Target, a ribosomal L7Ae/L30e/S12e/Gadd45 family protein from Sporomusaceae: MKPDAFKVSRKVVGIKQVSKAVERGEAVTVFVAADAEPRLVQGLLALLEKHNVPLDESATMQELGRACGIEVGASAVALLRDM

Starting antibody Fv, numbered sequentially along each chain: VH: EVQLLESGGGLVQPGGSLRLSCAVSGITLSNYIMNWVRQAPGKGLEWIGIILVDGSAKYATWAKGRFTISRDNSKNTVYLQMNSLRAEDTAVYYCARLNLGEGDIGALDLWGQGTLVTVSS VL: DIQMTQSPSSVSASVGDRVTITCQSSPSIDDDELSWYQQKPGKAPKLLIYEADTLESGVPSRFSGSGSGTDFTLTISSLQPEDFATYYCGGFDRYKATGTFGGGTKVEIK

Structure prediction before any mutation:
């Protein structure tokens, strides 16, 4: 987990919001939790490959949530570019 | 088939204690966040608290100090320990799964049948 | 803490009617923190809508959700006999891991 990047970057959290950001070309890097339910993330993973967006799968849902201040955890986080 | 089954309800005197169980089948509990919700007869739903994957719990302000949520992942079971019970604690108690949907915002997508707790003086 | 104020507390309607139920949050919440539940007597609640406007699997398309911020709406476009039930909005704060429910709206046959 790289918590410094999460603290300074604009970001969106959640598969739905991350997917929208990827489709809009706003996502610089996307984090997908290693322990997320495969069925829930499979569409996002395909979208990331299609749009050639860098993907990091090394963190758990709990670790991603903690990095974003979210107690329940997070399945996906996108760091956004200034557009 | 995924099921949640509450048990342990019954009649208890004011000041007493009771432990409810929520047996989980069809999924591995250790991967999921679970909630307790109650409903007094003829009343609305009242959120009690939540237990996270790491075993930490959060509670409604009114429940703190009297109610404790715990999990035993080896038994695929969540517990609600209720102490110092009062008449107003009379309710059906539900366990419910918090499903982190595509937005990572939880909704209670799976509920047990509920177990009735009656606190009678 | 988030407070949910649901209105009306009850509505009397006929089959085929359009029914609208509102939920107001205090403070404002993200729309993806709002869900709607249906409960019939003697049964556990059932999730209808999550993320304010997304139907749960198996829920008929006559149900819809809308709104953002402080004002959220559940609409039943053409009420059916099986829709007579009590409806609750629910909010969940993902940052604090706390939940809440509105007071409920009982939909009754006229």
């Amino acid at each position: 987990m790289k918590p410094d990047a999460f603290k300074v970057s604009r970001k969106v959290v959640g598969i739905k919001q991350v997917s929208k950001a990827v489709e809009r070309g706003e996502a610089v890097t996307v984090f997908v939790a290693a322990d997320a339910e495969p069925r829930l993330v499979q569409g996002l993973l395909a979208l990331l490959e299609k749009h050639n967006v860098p993907l990091d799968e090394s963190a758990t849902m709990q670790e991603l949530g903690r990095a974003c201040g979210i107690e329940v955890g997070a399945s996906a986080v996108a760091l956004l570019r200034d557009m | 088939e995924v099921q949640l089954l509450e048990s342990g309800g019954g009649l208890v005197q004011p000041g007493g204690s009771l432990r409810l169980s929520c047996a989980v089948s069809g999924i591995t509990l250790s991967n999921y966040i679970m909630n307790w919700v109650r409903q007094a007869p003829g009343k609305g739903l009242e959120w009690i608290g939540i237990i996270l994957v790491d075993g930490s719990a959060k509670y409604a302000t009114w429940a703190k100090g009297r109610f404790t949520i715990s999990r035993d992942n080896s038994k695929n079971t969540v517990y609600l320990q209720m102490n110092s019970l009062r008449a107003e604690d009379t309710a059906v108690y539900y366990c419910a799964r918090l499903n982190l949907g595509e937005g990572d915002i939880g909704a209670l997508d799976l509920w047990g049948q509920g177990t009735l707790v009656t606190v009678s003086s | 803490d988030i407070q949910m104020t649901q209105s009306p507390s009850s509505v009397s309607a006929s089959v085929g009617d359009r029914v609208t139920i509102t939920c107001q949050s205090s403070p404002s919440i993200d729309d993806d923190e709002l869900s709607w539940y249906q409960q019939k007597p003697g049964k556990a609640p059932k999730l209808l809508i999550y993320e304010a406007d997304t139907l749960e699997s198996g829920v008929p398309s006559r149900f819809s959700g809308s709104g953002s911020g402080t004002d959220f709406t559940l609409t039943i476009s053409s009420l059916q006999p099986e829709d007579f039930a009590t409806y609750y909005c629910g909010g969940f704060d993902r940052y604090k891991a706390t939940g809440t429910f509105g007071g409920g709206t009982k939909v009754e046959i006229k």

Every structure and outcome here reflects how a predictive model sees the interface, and none comes from an experiment.

## Step 1: heavy 102 and light 31

Changing heavy glutamate 102 to isoleucine (CDR-H3) and light aspartate 31 to tyrosine (CDR-L1) gives a better predicted binder. Heavy Glu102 forms backbone hydrogen bonds with target Ile15 and Lys16, whereas the isoleucine packs against target Leu40, a natural hydrophobic partner. Light Asp31 has no steady contact, but the tyrosine lies against target Lys16 and Gln17.

The added packing may outweigh the lost hydrogen bonds, which also include those from light Arg94 to the backbone of target Glu71 and Val72. Neither replacement can be credited alone, and both are carried forward.

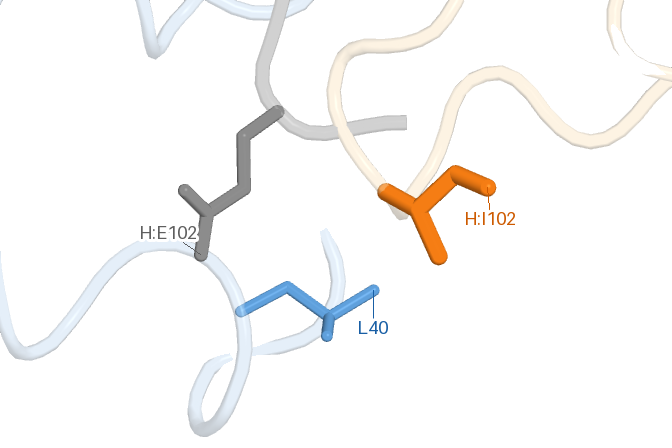
Heavy glutamate 102 to isoleucine near target Leu40, with the old binder laid onto the new pose, the old side chain gray, the new one orange and the target blue. Each close-up shows one of several predicted models, with close polar atoms joined by dashes; only those that persist from model to model count as bonds in the text.

## Step 2: heavy 102 and light 31

Heavy isoleucine 102 to valine, with light tyrosine 31 to phenylalanine, makes a poorer predicted binder than the best design so far. Valine, one carbon smaller, only grazes target Leu40. Phenylalanine lacks the tyrosine hydroxyl and no longer rests steadily on target Lys16 and Gln17. Either loss could explain the result.

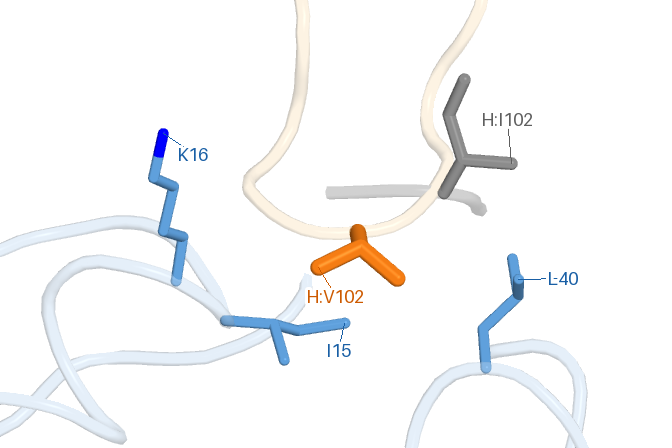
Heavy isoleucine 102 to valine, with target Ile15, Lys16 and Leu40.

## Step 3: heavy 53

Heavy valine 53 to isoleucine, in CDR-H2, is predicted to be damaging. The valine has no steady target contact, and the isoleucine just brushes target Met61. Light Arg94 regains its backbone hydrogen bond with target Glu71. These contacts do not explain the decline, and valine stays.

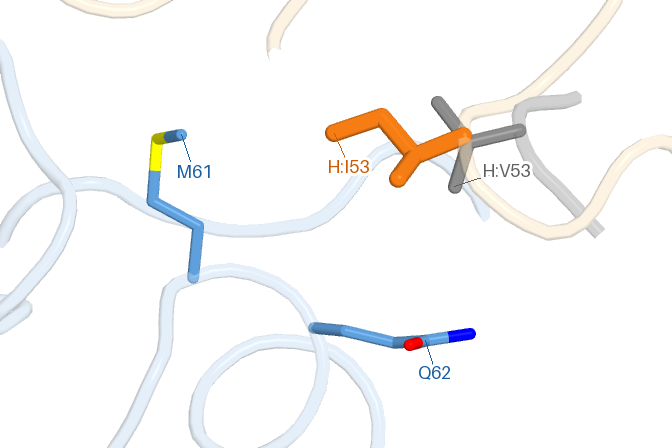
Heavy valine 53 to isoleucine, with target Met61 and Gln62.

## Step 4: heavy 102 and light 94

With heavy isoleucine 102 to aspartate and light arginine 94 to glutamine (CDR-L3), the design is a far poorer predicted binder. The original side chains pack on target Leu40 and Ile70, respectively, but the variant cannot be placed reliably on the target. A short, charged aspartate plausibly suits leucine badly, and glutamine has less hydrocarbon stem than arginine to lay against isoleucine.

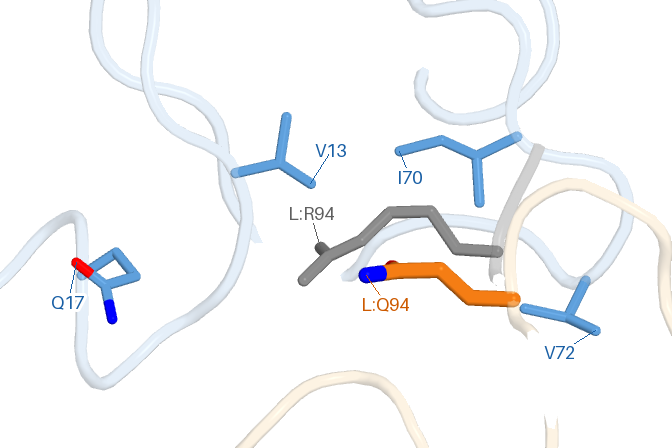
Light arginine 94 to glutamine, with target Val13, Gln17, Ile70 and Val72.

## Step 5: light 95

Light tyrosine 95 to methionine, in CDR-L3, yields a poorer predicted binder. The tyrosine packs on target Ile70. Methionine keeps that contact, reaches target Gly69 and forms a backbone hydrogen bond with target Glu71, but the binder shifts.

Heavy Tyr32 gains a hydrogen bond to target Glu37, light Tyr31 trades packing on target Gln17 for a hydrogen bond, and light Glu51 stops packing on target Lys16. A rigid ring may seat this loop better than a flexible chain does.

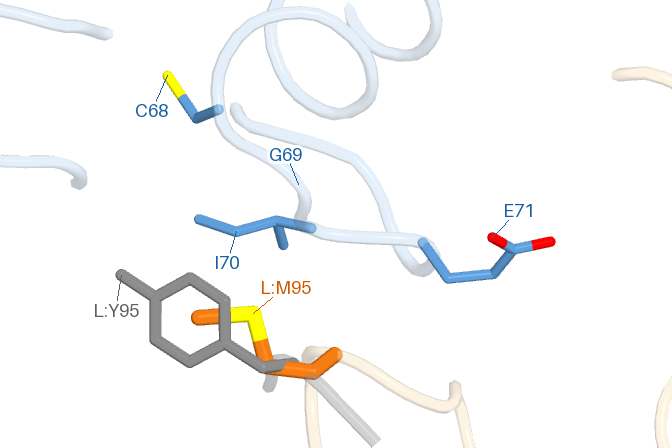
Light tyrosine 95 to methionine, with target Cys68, Gly69, Ile70 and Glu71.

## Step 6: heavy 33 and light 95

Pairing heavy isoleucine 33 to leucine (CDR-H1) with light tyrosine 95 to tryptophan is predicted to be damaging. Leucine still packs on target Val72, and tryptophan covers target Gly69 as well as Ile70. Despite new hydrogen bonds to target Glu37 and Glu71, heavy Leu52 loses its packing on Glu71 and light Tyr31 its packing on target Gln17. The altered shapes may unsettle their neighbors, though neither replacement is tested alone.

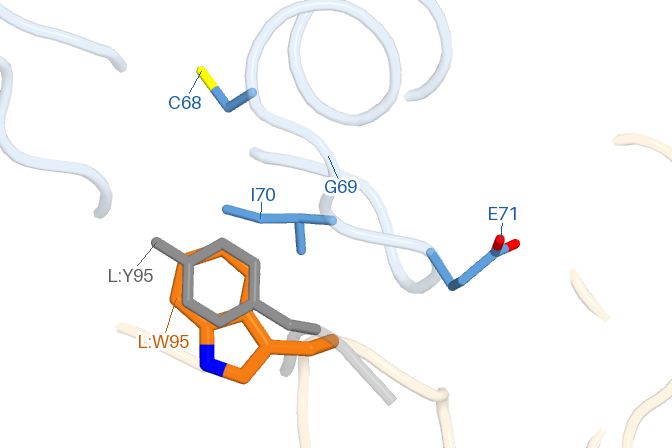
Light tyrosine 95 to tryptophan, with target Cys68, Gly69, Ile70 and Glu71.

## Step 7: light 51 and 97

Light glutamate 51 to aspartate (CDR-L2) and light alanine 97 to tryptophan (CDR-L3) together produce a far poorer predicted binder. Light Glu51 packs on target Lys16 and light Ala97 lightly touches target Val72, while the variant has no dependable binding position. Aspartate keeps the charge but may be too short, and tryptophan may not fit the space an alanine occupies.

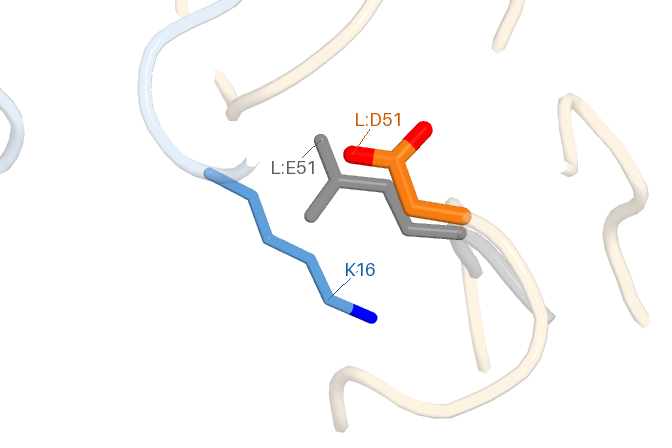
Light glutamate 51 to aspartate, with target Lys16.

## Step 8: heavy 105 and light 99

Heavy isoleucine 105 to glycine (CDR-H3), combined with light glycine 99 to serine (CDR-L3), is predicted to be advantageous. Neither position contacts the target steadily, before or after, but heavy Leu100 gains packing on target Met61. The effect is probably indirect, perhaps through how the loops settle against each other. Both replacements join the best design so far.

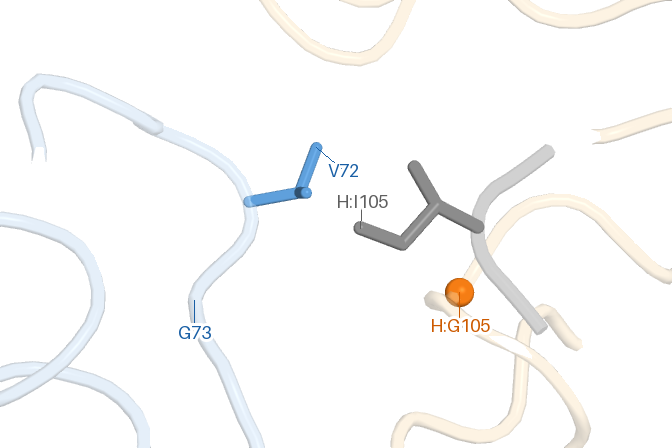
Heavy isoleucine 105 to glycine, with target Val72 and Gly73.

## Step 9: heavy 53

Heavy valine 53 to isoleucine, now tried on the design from step 8, gives a better predicted binder and is kept. Both side chains only skim target Gln62. Elsewhere, light Thr54 gains a hydrogen bond to target Lys16. The local contacts offer no explanation, and the opposite result in step 3 suggests that this replacement depends on the rest of the design.

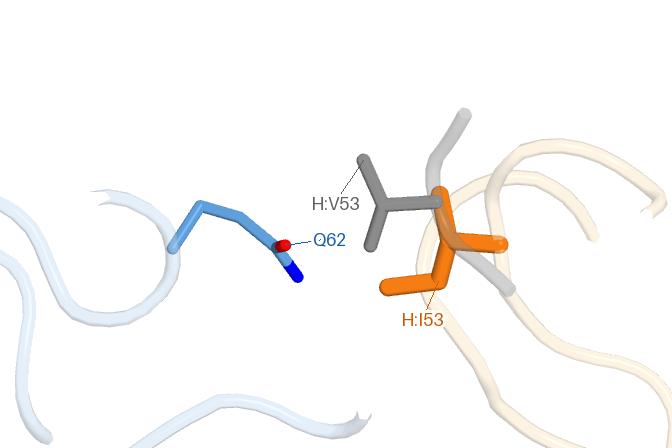
Heavy valine 53 to isoleucine, with target Gln62.

## Step 10: light 92

Light phenylalanine 92 to tryptophan, in CDR-L3, is predicted to be advantageous. Both rings pack on target Val72. The broader tryptophan may cover this hydrophobic side chain more fully, and it is carried forward.

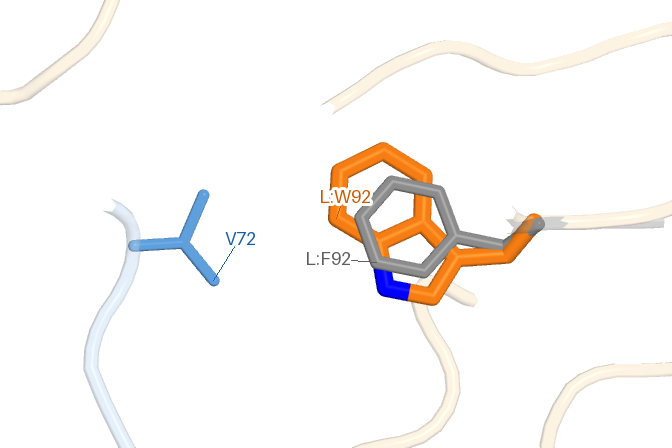
Light phenylalanine 92 to tryptophan, with target Val72.

## Step 11: light 31 and 51

Light tyrosine 31 to arginine, with light glutamate 51 to arginine, is predicted to be severely damaging. In the best design so far, light Tyr31 packs on target Lys16 and Lys20, while light Glu51 packs on Lys16 and hydrogen-bonds to it through its own backbone. The variant finds no convincing pose. Repulsion is a likely cause, since both replacements bring positive charge to a lysine-bearing helix.

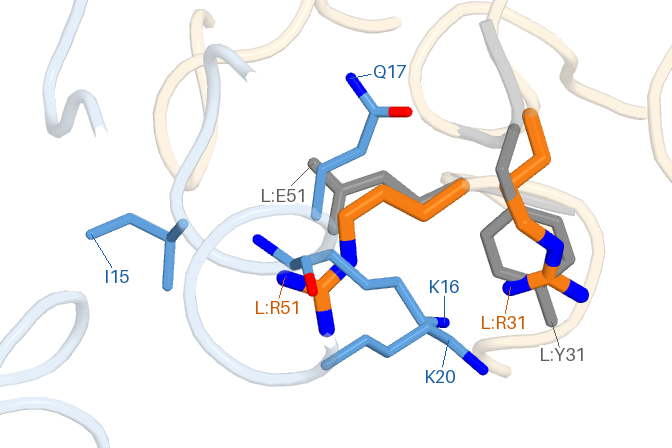
Light tyrosine 31 to arginine and light glutamate 51 to arginine, laid onto the earlier design's pose, with target Ile15, Lys16, Gln17 and Lys20.

## Step 12: light 31

Light tyrosine 31 to glycine leaves a far poorer predicted binder. Packing on target Lys16 and Lys20 gives way to a faint touch on target Gln17. The binder moves, and light Asp30 and Asp32 lose their packing on Gln17. New contacts from heavy Leu100 to target Val72 and Gly73, and from light Arg94 to the target Val13 backbone, do not compensate. The tyrosine appears to anchor CDR-L1 on this helix.

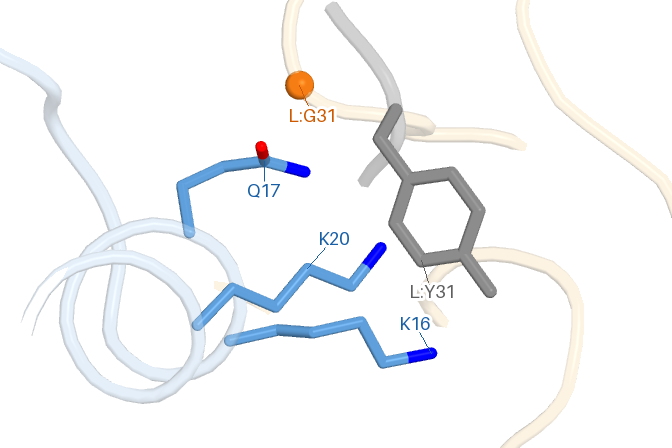
Light tyrosine 31 to glycine, with target Lys16, Gln17 and Lys20.

## Step 13: light 95

Light tyrosine 95 to arginine is predicted to be very damaging. Where tyrosine packs on target Ile70, arginine makes no steady contact. The pose changes, so that heavy Leu100 meets target Val72 and Gly73 while light Tyr31 leaves target Lys16 and Lys20. Taken with the methionine and tryptophan variants, this suggests that the site favors an uncharged ring of about tyrosine's size.

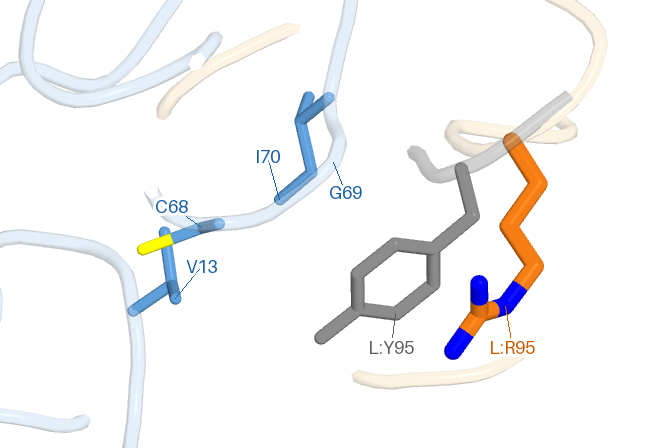
Light tyrosine 95 to arginine, with target Val13, Cys68, Gly69 and Ile70.

## Step 14: light 31

Light tyrosine 31 to asparagine makes a much poorer predicted binder. Asparagine keeps none of the tyrosine's packing on target Lys16 and Lys20. As the binder shifts, heavy Asp54 gains a hydrogen bond to target Gln62, but light Asp30 and Asp32 leave target Gln17 and heavy Asp104 stops packing on target Ser75. A small polar group seems unable to replace a ring lying along the lysine stems.

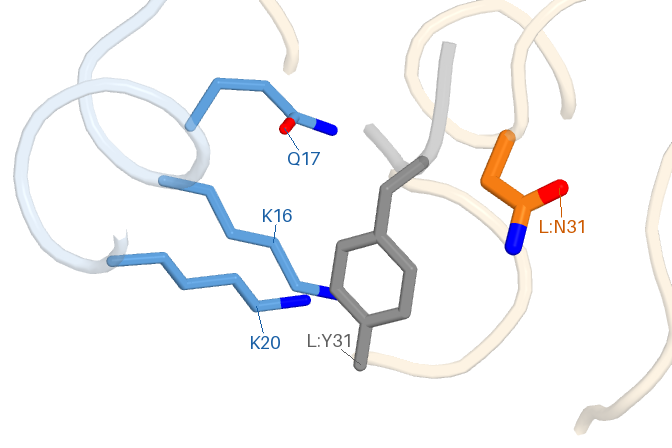
Light tyrosine 31 to asparagine, with target Lys16, Gln17 and Lys20.

## Step 15: heavy 100 and light 54

Heavy leucine 100 to tyrosine (CDR-H3) and light threonine 54 to tyrosine (CDR-L2) are together predicted to be highly damaging. Heavy Leu100 only grazes target Leu40, Val72 and Ser75, whereas its replacement packs on target Glu37 and Leu40. Light 54 exchanges a hydrogen bond to target Lys16 for packing.

The extra bulk may be what displaces the binder. Light Tyr31 loses its packing on both lysines, and heavy Asp54 ends up near the like charge of target Glu71.

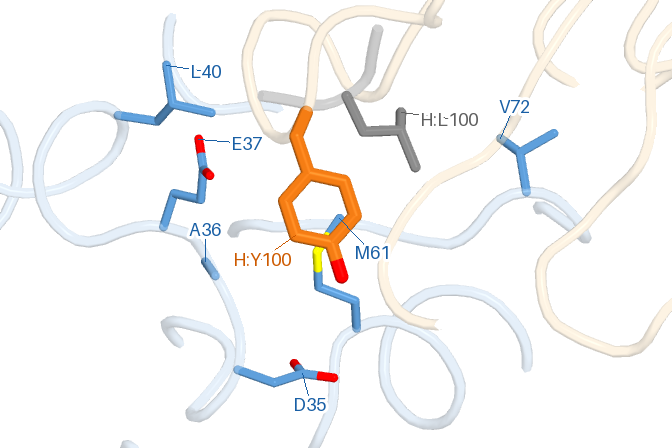
Heavy leucine 100 to tyrosine, with target Asp35, Ala36, Glu37, Leu40, Met61 and Val72.

## Step 16: heavy 104 and light 94

Heavy aspartate 104 to lysine (CDR-H3), with light arginine 94 to valine, gives a far poorer predicted binder. Heavy Asp104 packs on target Gly14 and Ser75, and hydrogen-bonds to Ser75 and to the backbone there and at target Ile15. Light Arg94 packs on target Val13 and Ile70. No reliable pose emerges for the variant. Lysine cannot accept hydrogen bonds as aspartate does, and valine may be too short to span the arginine's partners.

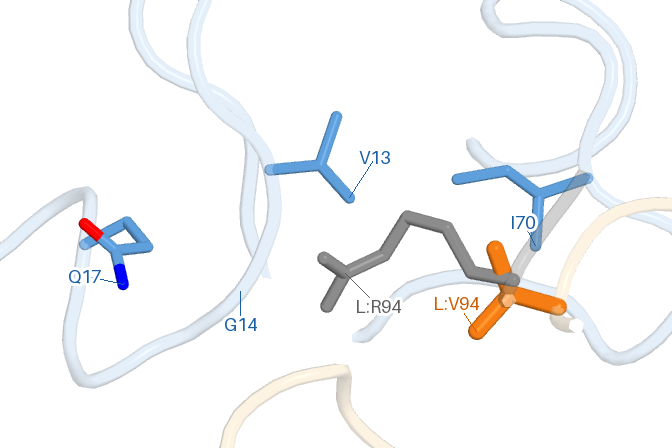
Light arginine 94 to valine, with target Val13, Gly14, Gln17 and Ile70.

## The resulting design

The best design overall comes from step 10: VH: EVQLLESGGGLVQPGGSLRLSCAVSGITLSNYIMNWVRQAPGKGLEWIGIILIDGSAKYATWAKGRFTISRDNSKNTVYLQMNSLRAEDTAVYYCARLNLGIGDGGALDLWGQGTLVTVSS VL: DIQMTQSPSSVSASVGDRVTITCQSSPSIDYDELSWYQQKPGKAPKLLIYEADTLESGVPSRFSGSGSGTDFTLTISSLQPEDFATYYCGGWDRYKATSTFGGGTKVEIK

It carries heavy Ile53, Ile102 and Gly105, and light Tyr31, Trp92 and Ser99. It is a far better predicted binder than the starting design, and its interface is modelled with confidence.

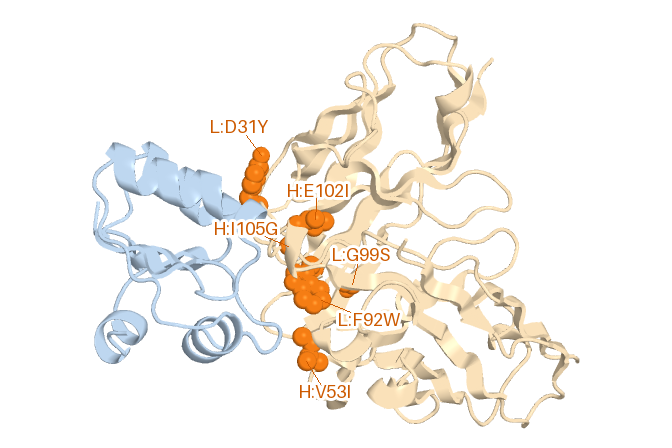
The final complex, with the target pale blue, the binder pale orange and the side chains that differ from the start as orange spheres.

## What this target wants

On the target helix bearing Lys16, Gln17 and Lys20, the predictions favor tyrosine at light 31 among acidic and polar neighbors. Light Asp30 and Asp32 pack on Gln17, while light Glu51, Asp53 and Thr54 meet Lys16, with Asp53 forming a salt bridge.

Along the target loop from Ile70 to Val72, they favor shaped, largely hydrophobic packing: light Tyr95 and the long light Arg94 on Ile70, and light Trp92 and heavy Ile33 on Val72. Heavy Leu52 packs on target Glu71, and heavy Lys58 pairs with its charge.

Heavy Asp104 supplies a short hydrogen-bond acceptor at target Ile15 and Ser75. Heavy Ile102 also belongs to the favored combination, although its packing on target Leu40 is not a firm feature of the final interface. The evidence for both comes from paired replacements.

The predictions disfavor small residues at light 31, and methionine or arginine at light 95. Judging from paired replacements, they also disfavor positive charge facing the target lysines, charge reversal at heavy 104, shorter side chains at light 94, and extra bulk at heavy 100, light 54 or light 97. New contacts tend not to help when they come with a shift that pulls light Tyr31 off the helix.